# Reshaping a minibinder against a bacterial globin

Target, a globin family protein from Alphaproteobacteria: MQREQIILVQDTWQHVLPIAEVAADLFYERLFEIDPNVKALFENADLSAQKGKLLQMLAATIADLHAPATLFRDLEELGHRHATYGVQPEHYDLVGKALLWTLEKGLADIWSIEVREAWAAAYGLIAQKMLKGAARAEMGDDYVQAYRNGLR

Starting binder, 77 residues: IFFFDLDEDFADRFLRLLRRRARYARRRGYPFPDPDDFYDAFRRGDNRRFLRYLRDFIVTTRRYYEDDPEFREFLRR

Computed backbone of the complex, before any changes:
């Protein structure tokens, strides 16, 4: 990610914070709309508690984009844990689509092609590191490129 | 991202990172958000305070990243 993209993600994230609980609701609603079969991965989860953890994890990750070395190790460990929940590589694509849709709705008039590209790059990096931790997947660079270019 | 089991191990590692940066900020004589507020907000499930802490962390880190070459070098370590 370029420095300008990191700043843009952090700046637009500040506009999401006042509505973060609504944004978390929209995210899961969209995710289950895109692929209802994903609900099985939450079968034993308290979804209300998961929304709070989503906000904490996303906020912590965004906050540390300036110094990514420690962040990358934490993301790899997080990806390893998600694999134990049965998360597959294709699920990260669904998450990316749901996230960008949610941000488009939440950011409204602030949403632009530059904002979209910055968030797609940030998510692509997160997904790449988590996939590396989960399965040492050979798809990491392809995922980053796809999320940057192709999430419509 | 969507299967959040944010555990105490993650929070402890992030807290250690925050404490390291807070010590650097104190040596340089500039304000930095209190890392113990992060830990307390996490332990209590206080999402609003947790998010406010991270907002202040972003603002502070970016401000000094722009203005302090020594801080930029510290962040690369």
């Amino acid at each position: 990610m370029q420095r300008e993209q990191i700043i843009l993600v952090q700046d637009t994230w500040q506009h999401v914070l006042p509505i973060a609980e609504v944004a978390a609701d929209l995210f899961y609603e969209r995710l289950f709309e895109i692929d209802p079969n994903v609900k099985a991965l939450f079968e034993n989860a308290d979804l209300s508690a998961q929304k709070g953890k989503l906000l904490q994890m996303l906020a912590a990750t965004i906050a540390d984009l300036h110094a990514p070395a420690t962040l990358f190790r934490d993301l790899e460990e997080l990806g390893h844990r998600h694999a134990t929940y049965g998360v597959q590589p294709e699920h990260y694509d669904l998450v990316g689509k749901a996230l960008l849709w949610t941000l488009e709705k939440g950011l409204a008039d602030i949403w632009s092609i530059e904002v979209r590209e910055a968030w797609a790059a940030a998510y692509g990096l997160i997904a790449q590191k988590m996939l590396k931790g989960a399965a040492r997947a050979e798809m990491g660079d392809d995922y980053v490129q796809a999320y940057r270019n192709g999430l419509r | 991202i969507f299967f959040f089991d944010l555990d105490e191990d993650f929070a402890d590692r992030f807290l250690r990172l925050l404490r390291r940066r807070a010590r650097y900020a104190r040596r340089r004589g500039y304000p930095f958000p209190d890392p113990d507020d992060f830990y307390d907000a996490f332990r209590r499930g206080d999402n609003r305070r947790f998010l406010r802490y991270l907002r202040d962390f972003i603002v502070t880190t970016r401000r000094y990243y722009e203005d302090d070459p020594e801080f930029r070098e510290f962040l690369r370590r």

The target site was mostly helical, mixing hydrophobic residues such as Phe42, Met57 and Ala63 with polar ones such as Gln10, Asp64 and His82. All structures and outcomes here were computed, and none was tested experimentally. Every swap was made in the binder, on the best design so far, called the working design.

## p.Phe4Tyr and p.Thr61Leu

These swaps, in the N-terminal loop and helix 3, replaced residues with no assignable contacts, since the starting binder had no reliable placement. The variant was predicted to associate about as readily as the start. Tyr4 lay against target Met57 and Leu78, and Leu61 grazed target Ala63, but neither swap was kept.

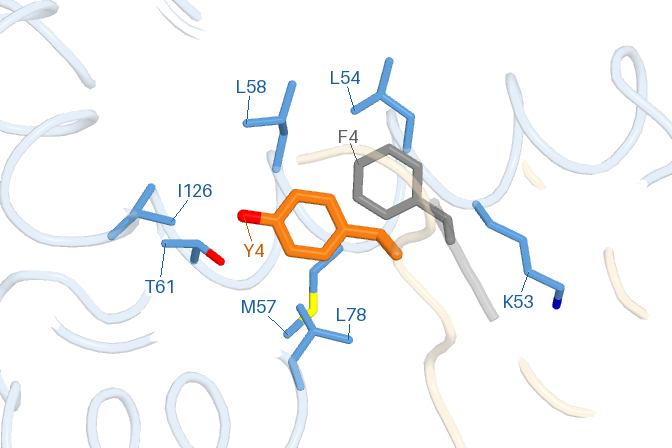
The p.Phe4Tyr swap near target Leu54, Met57 and Leu78, with the old side chain gray, the new orange and target residues blue. In every panel, a dashed line is a polar contact in that particular model; the text counts only contacts that most of the models share.

## p.Phe2Pro and p.Ile58Phe

Loop Phe2 and helix 3 Ile58 likewise had no known partners. By the model's reckoning, the variant was a weaker binder. It remained unplaced, leaving no contacts to explain why.

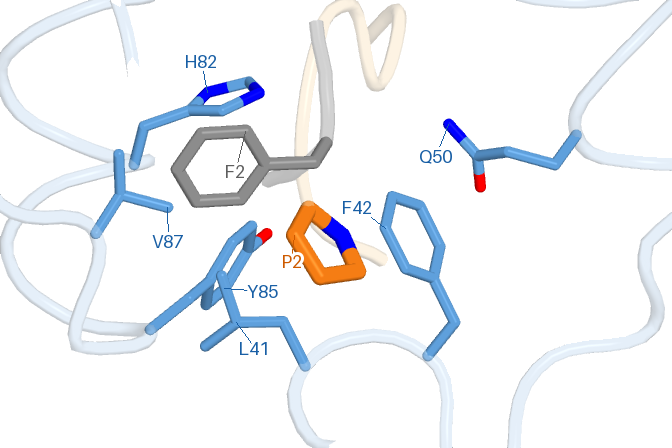
The p.Phe2Pro swap near target Phe42, Gln50 and His82.

## p.Phe10Ala and p.Arg62Asp

This step trimmed a ring from helix 1 and reversed a charge on helix 3. The binder was expected to engage less tightly than the start. Again, no trustworthy complex emerged to interpret.

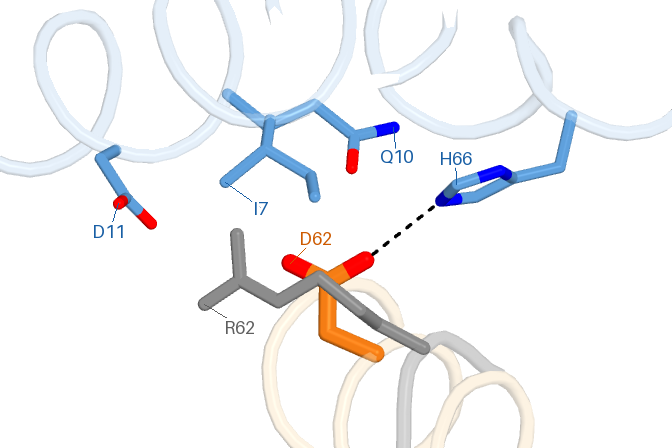
The p.Arg62Asp swap near target Ile7, Gln10 and Asp11.

## p.Asp5Glu, p.Phe14Leu and p.Leu54Lys

A loop acid was lengthened, a helix 1 ring made aliphatic and a helix 3 leucine given a charge. Predicted association was poorer. Placement stayed uncertain, and no single swap could be blamed.

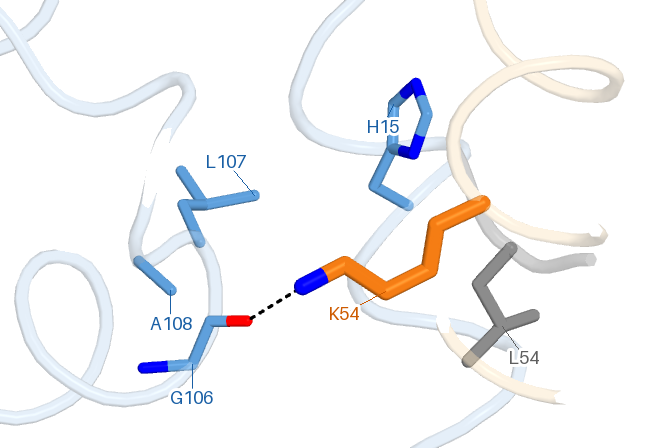
The p.Leu54Lys swap near target His15 and Leu107.

## p.Phe42Leu and p.Glu66Gly

Helix 2 lost a ring and helix 3 an acid. The model judged this about as good a binder as the start. It too lacked a settled position, and the start remained the working design.

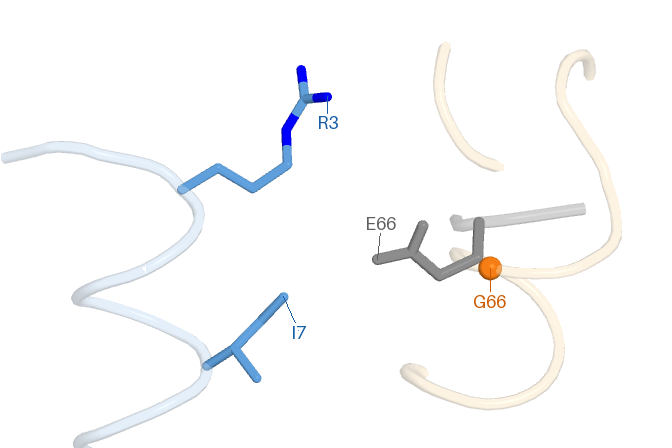
The p.Glu66Gly swap near target Arg3 and Ile7.

## p.Leu17Asp

Leu17 in helix 1, with no established partner, became an acid. The binder was predicted to engage far more tightly and became the working design. It now had a defined placement, with Asp17 against target Thr70. That modest contact hardly explained so large a gain; perhaps removing a hydrophobic side chain discouraged competing arrangements.

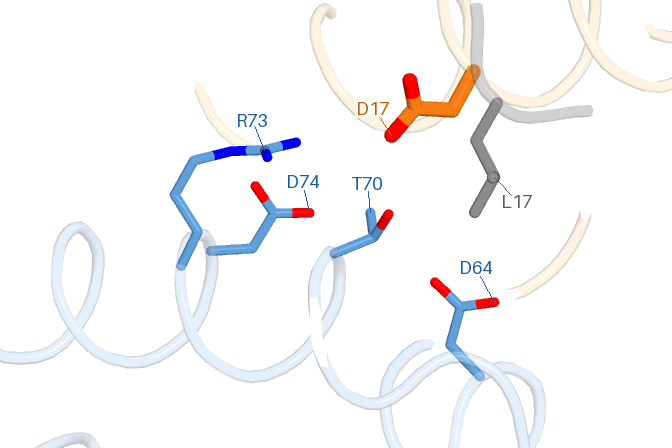
The p.Leu17Asp swap near target Thr70, Arg73 and Asp74.

## p.Ile1Leu, p.Leu51Ile and p.Ile58His

Ile1 had brushed target Leu41, Tyr85 and Gly86. On helix 3, Leu51 had rested on target Leu17 and Leu55, and Ile58 on target Gln10 and Ala63. The variant was computed to associate far less readily, and its placement became uncertain. A polar ring at 58 or altered branching at 51 may have spoiled the helix's fit.

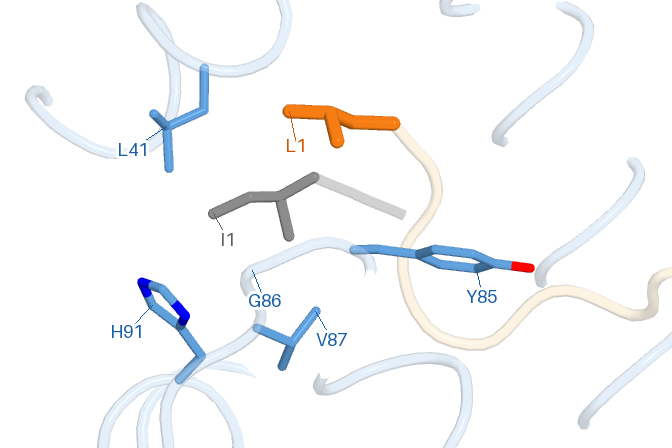
The p.Ile1Leu swap near target Leu41, Tyr85 and Gly86.

## p.Arg55Gln and p.Glu66Trp

In helix 3, Arg55 had leaned on target Gln14 and Leu17, while Glu66 formed a salt bridge with target Arg3. Modelled strength was about unchanged, and the swaps were dropped. Gln55 kept the same partners, and Trp66 covered target Arg3, Ile6 and His66, suggesting that packing could substitute for the bridge.

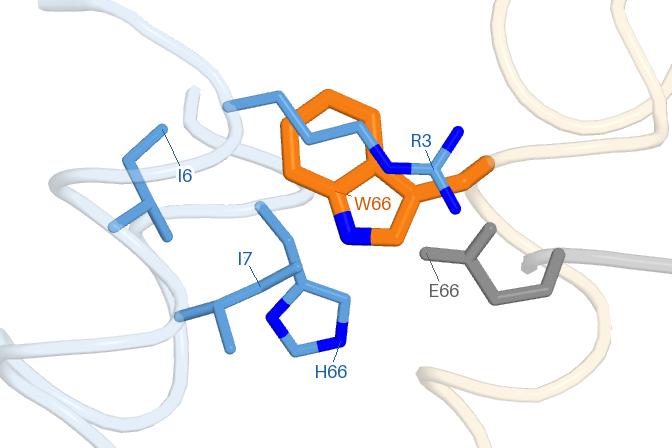
The p.Glu66Trp swap near target Arg3, Ile6 and His66.

## p.Phe3Asp and p.Glu66Ala

Loop Phe3 had nestled against target Phe42, Val87, His91 and Val95, and Glu66 had paired with target Arg3. Predicted engagement was looser than the working design's. Asp3 hydrogen-bonded to target His82 and Tyr85, Ala66 scarcely reached target Arg3, and binder Phe4 lost target His82 and Val95. Since position 66 had tolerated other swaps, the missing ring was the likelier cause.

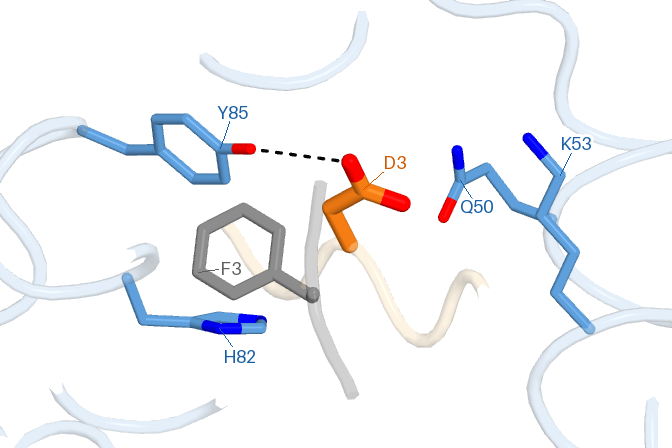
The p.Phe3Asp swap near target Gln50, His82 and Tyr85.

## p.Phe3Asn, p.Phe14Tyr and p.Arg76Leu

Phe3 had occupied that same hydrophobic patch, Phe14 in helix 1 had touched target Ala60 and Asp64, and Arg76 in helix 4 had skimmed target Ala69. The variant associated less readily in the model. Asn3 hydrogen-bonded to target Gln50 and His82, and Tyr14 to target Asp64, while Leu76 remained peripheral. Binder Phe4 lost the same partners again, so polar bonds apparently could not replace the ring at position 3.

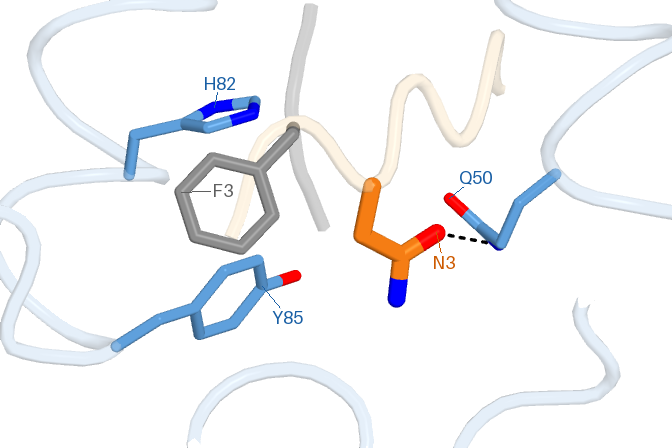
The p.Phe3Asn swap near target Gln50, His82 and Tyr85.

## p.Asp5Tyr, p.Arg55Leu and p.Arg76Leu

Loop Asp5 had touched target Lys53 and hydrogen-bonded to target His82; Arg55 and Arg76 lay as before. The model rated this a much weaker binder. The binder shifted, with Tyr5 moving to target Ala45, while Leu55 retained its partners and Leu76 barely met the target. Losing the small polar residue at 5 plausibly unseated the loop.

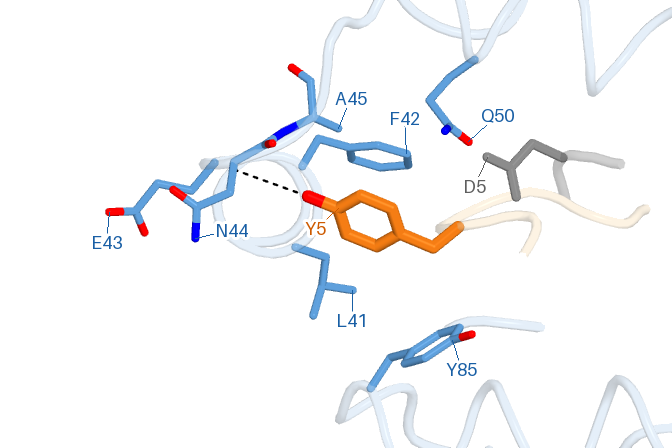
The p.Asp5Tyr swap near target Phe42, Ala45 and Gln50.

## p.Ile1Pro and p.Phe2Ala

Ile1 had made only glancing contacts, while Phe2 lay on target Gln50 with a backbone hydrogen bond to target His82. The binder was predicted to engage more tightly and became the working design. Pro1 settled on target Tyr85, Ala2 met target Phe42 and Gln50, and binder Phe4 gained target Leu58 and Ile126. A less bulky tip may have let Phe4 sink deeper.

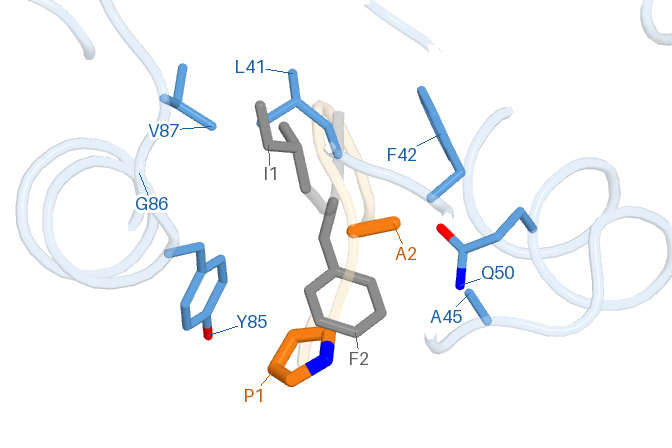
The p.Ile1Pro and p.Phe2Ala swaps near target Phe42, Gln50 and Tyr85.

## p.Phe4Arg, p.Asp7Asn and p.Arg21Gln

Phe4 had filled a pocket including target Leu54, Met57, Val95 and Ile126. Loop Asp7 and helix 1 Arg21 had formed salt bridges with target Arg81 and Asp64, respectively. Computed association fell sharply. The binder moved: Arg4 only grazed target Lys53, Asn7 turned to target Lys53 and Gln56, and Gln21 hydrogen-bonded to target Asp64. The oily pocket presumably rejected a charge, although losing the bridges may also have mattered.

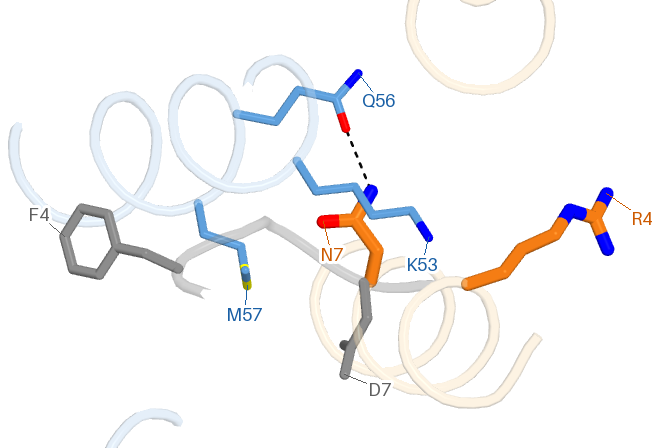
The p.Phe4Arg and p.Asp7Asn swaps near target Lys53, Gln56 and Met57.

## p.Leu54Met, p.Phe57Tyr and p.Arg76Gln

On helix 3, Leu54 had covered target Ala59, Ala60 and Ala63, and Phe57 had rested on that last alanine. Arg76 had hardly touched the target. By the model's reckoning this was a stronger binder, and all the swaps were carried forward. Met54 stayed on target Ala59, Tyr57 added a hydrogen bond to target Asp64, and Gln76 bonded to the backbone of target His66. Adding polar bonds while retaining hydrophobic packing probably helped, though no swap was isolated.

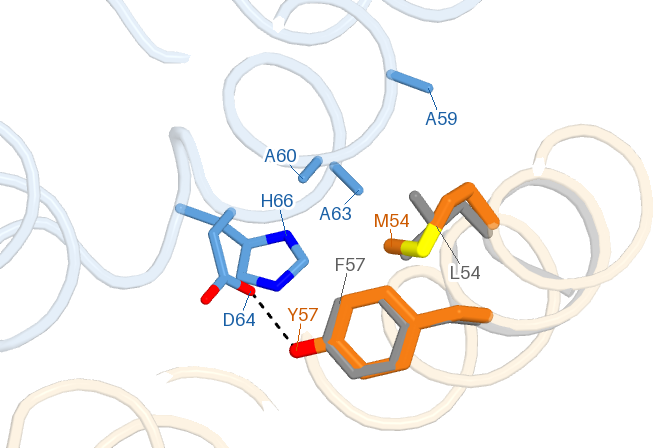
The p.Leu54Met and p.Phe57Tyr swaps near target Ala59, Ala63 and Asp64.

## p.Tyr65Thr

Tyr65 in helix 3 had lain against target Arg3 and His66. The variant was expected to engage about as tightly and was not kept. Thr65 made no lasting contact, implying that this edge contributed little.

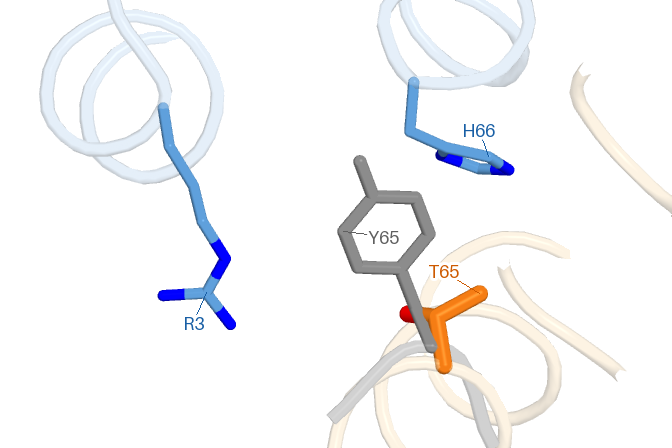
The p.Tyr65Thr swap near target Arg3 and His66.

## p.Pro1Gln and p.Phe50Tyr

Pro1 had sat on target Tyr85, and Phe50 in helix 3 on target Gln56. Predicted association barely moved, so the working design stood. Gln1 made only light contacts, while Tyr50 added a hydrogen bond to the backbone of target Gln56. The changes may have cancelled, or each mattered little.

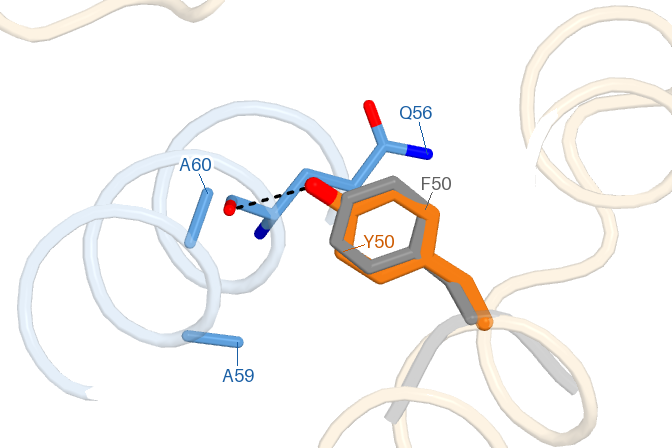
The p.Phe50Tyr swap near target Gln56, Ala59 and Ala60.

## p.Asn47Ser

Asn47 in helix 3 had touched target Gly52 and hydrogen-bonded to target Gln56. The model found the variant about as good a binder, and Asn47 stayed. Ser47 bonded to target Gln56 and the Gly52 backbone, so either small polar residue seemed adequate.

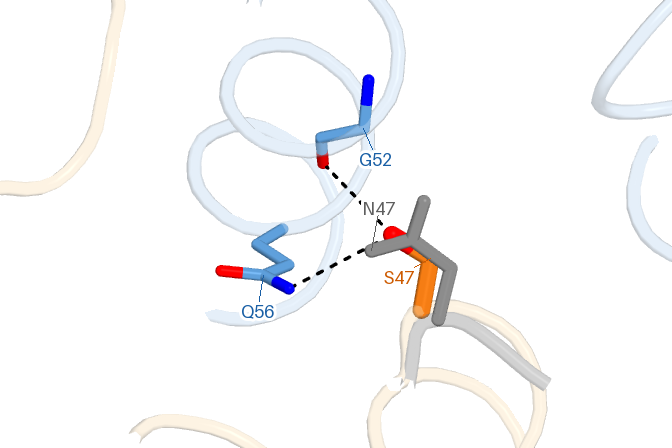
The p.Asn47Ser swap near target Gly52 and Gln56.

## p.Phe3Tyr and p.Arg62Gln

Phe3 had lain among target Phe42, Val87, His91, Tyr92 and Val95. Arg62 in helix 3 had touched target Ile7, hydrogen-bonded to target Gln10 and paired with target Asp11. The variant was predicted to engage more tightly and became the working design. Tyr3 packed on target Leu41, Phe42, Tyr85 and Val87 and hydrogen-bonded to the Leu41 backbone, while Gln62 bonded to target Gln10 and Asp11. Unlike aspartate or asparagine, tyrosine offered polarity while keeping the ring, a plausible advantage, though Gln62 might share the credit.

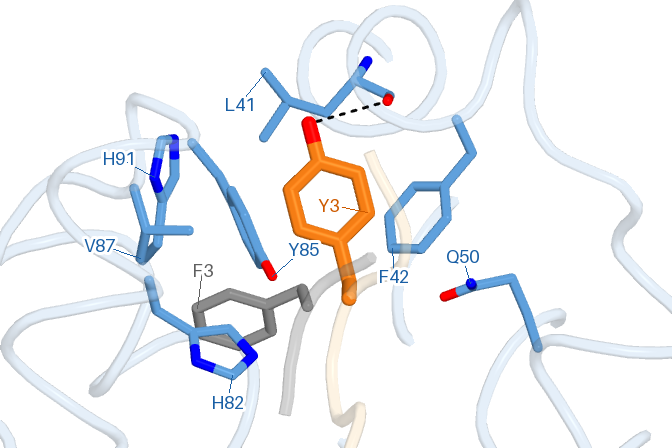
The p.Phe3Tyr swap near target Leu41, Phe42, Tyr85 and Val87.

## p.Asp67Ile

Asp67 in helix 3 had no persistent target contact. Modelled association was essentially the same, and the swap was dropped. Ile67 found no partner either, which probably explained the indifference.

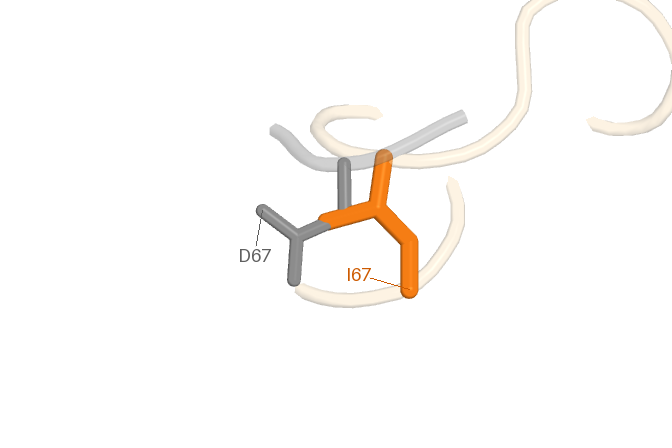
The p.Asp67Ile swap, with no target residue close enough to draw.

## What this target wants from a binder

The best design was the one completed by p.Phe3Tyr and p.Arg62Gln, with a confidently modelled interface and far stronger predicted binding than the start.

Final binder: PAYFDLDEDFADRFLRDLRRRARYARRRGYPFPDPDDFYDAFRRGDNRRFLRYMRDYIVTTQRYYEDDPEFREFLQR

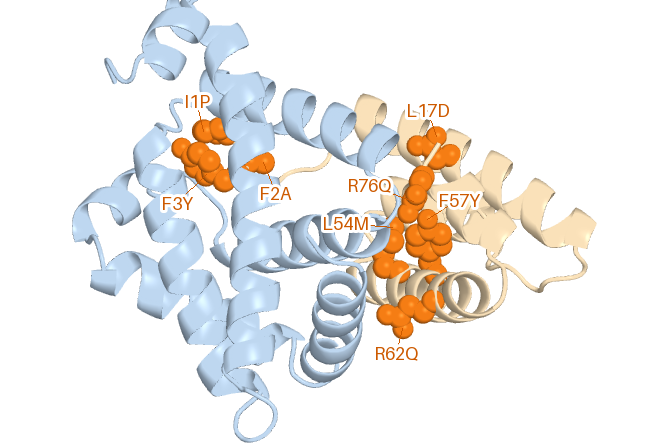
The whole final complex, target pale blue and binder pale orange, with side chains differing from the start as orange spheres.

The predictions favored an N-terminal loop with a compact tip and aromatic residues at binder positions 3 and 4: tyrosine beside target Leu41 and Phe42, and phenylalanine among target Phe27, Leu54, Met57 and Val95. Binder Asp5 and Asp7 complemented target Arg81.

On helix 1 they favored aspartate over leucine at 17, the only large gain traced to a single swap, despite its nearness to target Asp74. Binder Arg13 and Arg21 paired with target Asp74 and Asp64. On helix 3 they favored hydrophobic residues at 51, 54 and 58, tyrosine at 57 beside target Asp64, and glutamine at 62 facing target Gln10 and Asp11. Binder positions 47 and 65 to 67 appeared tolerant.

The predictions argued against small polar residues at binder position 3, a charge at 4 or 54, and rings at 5 or 58, although each warning came from combined swaps.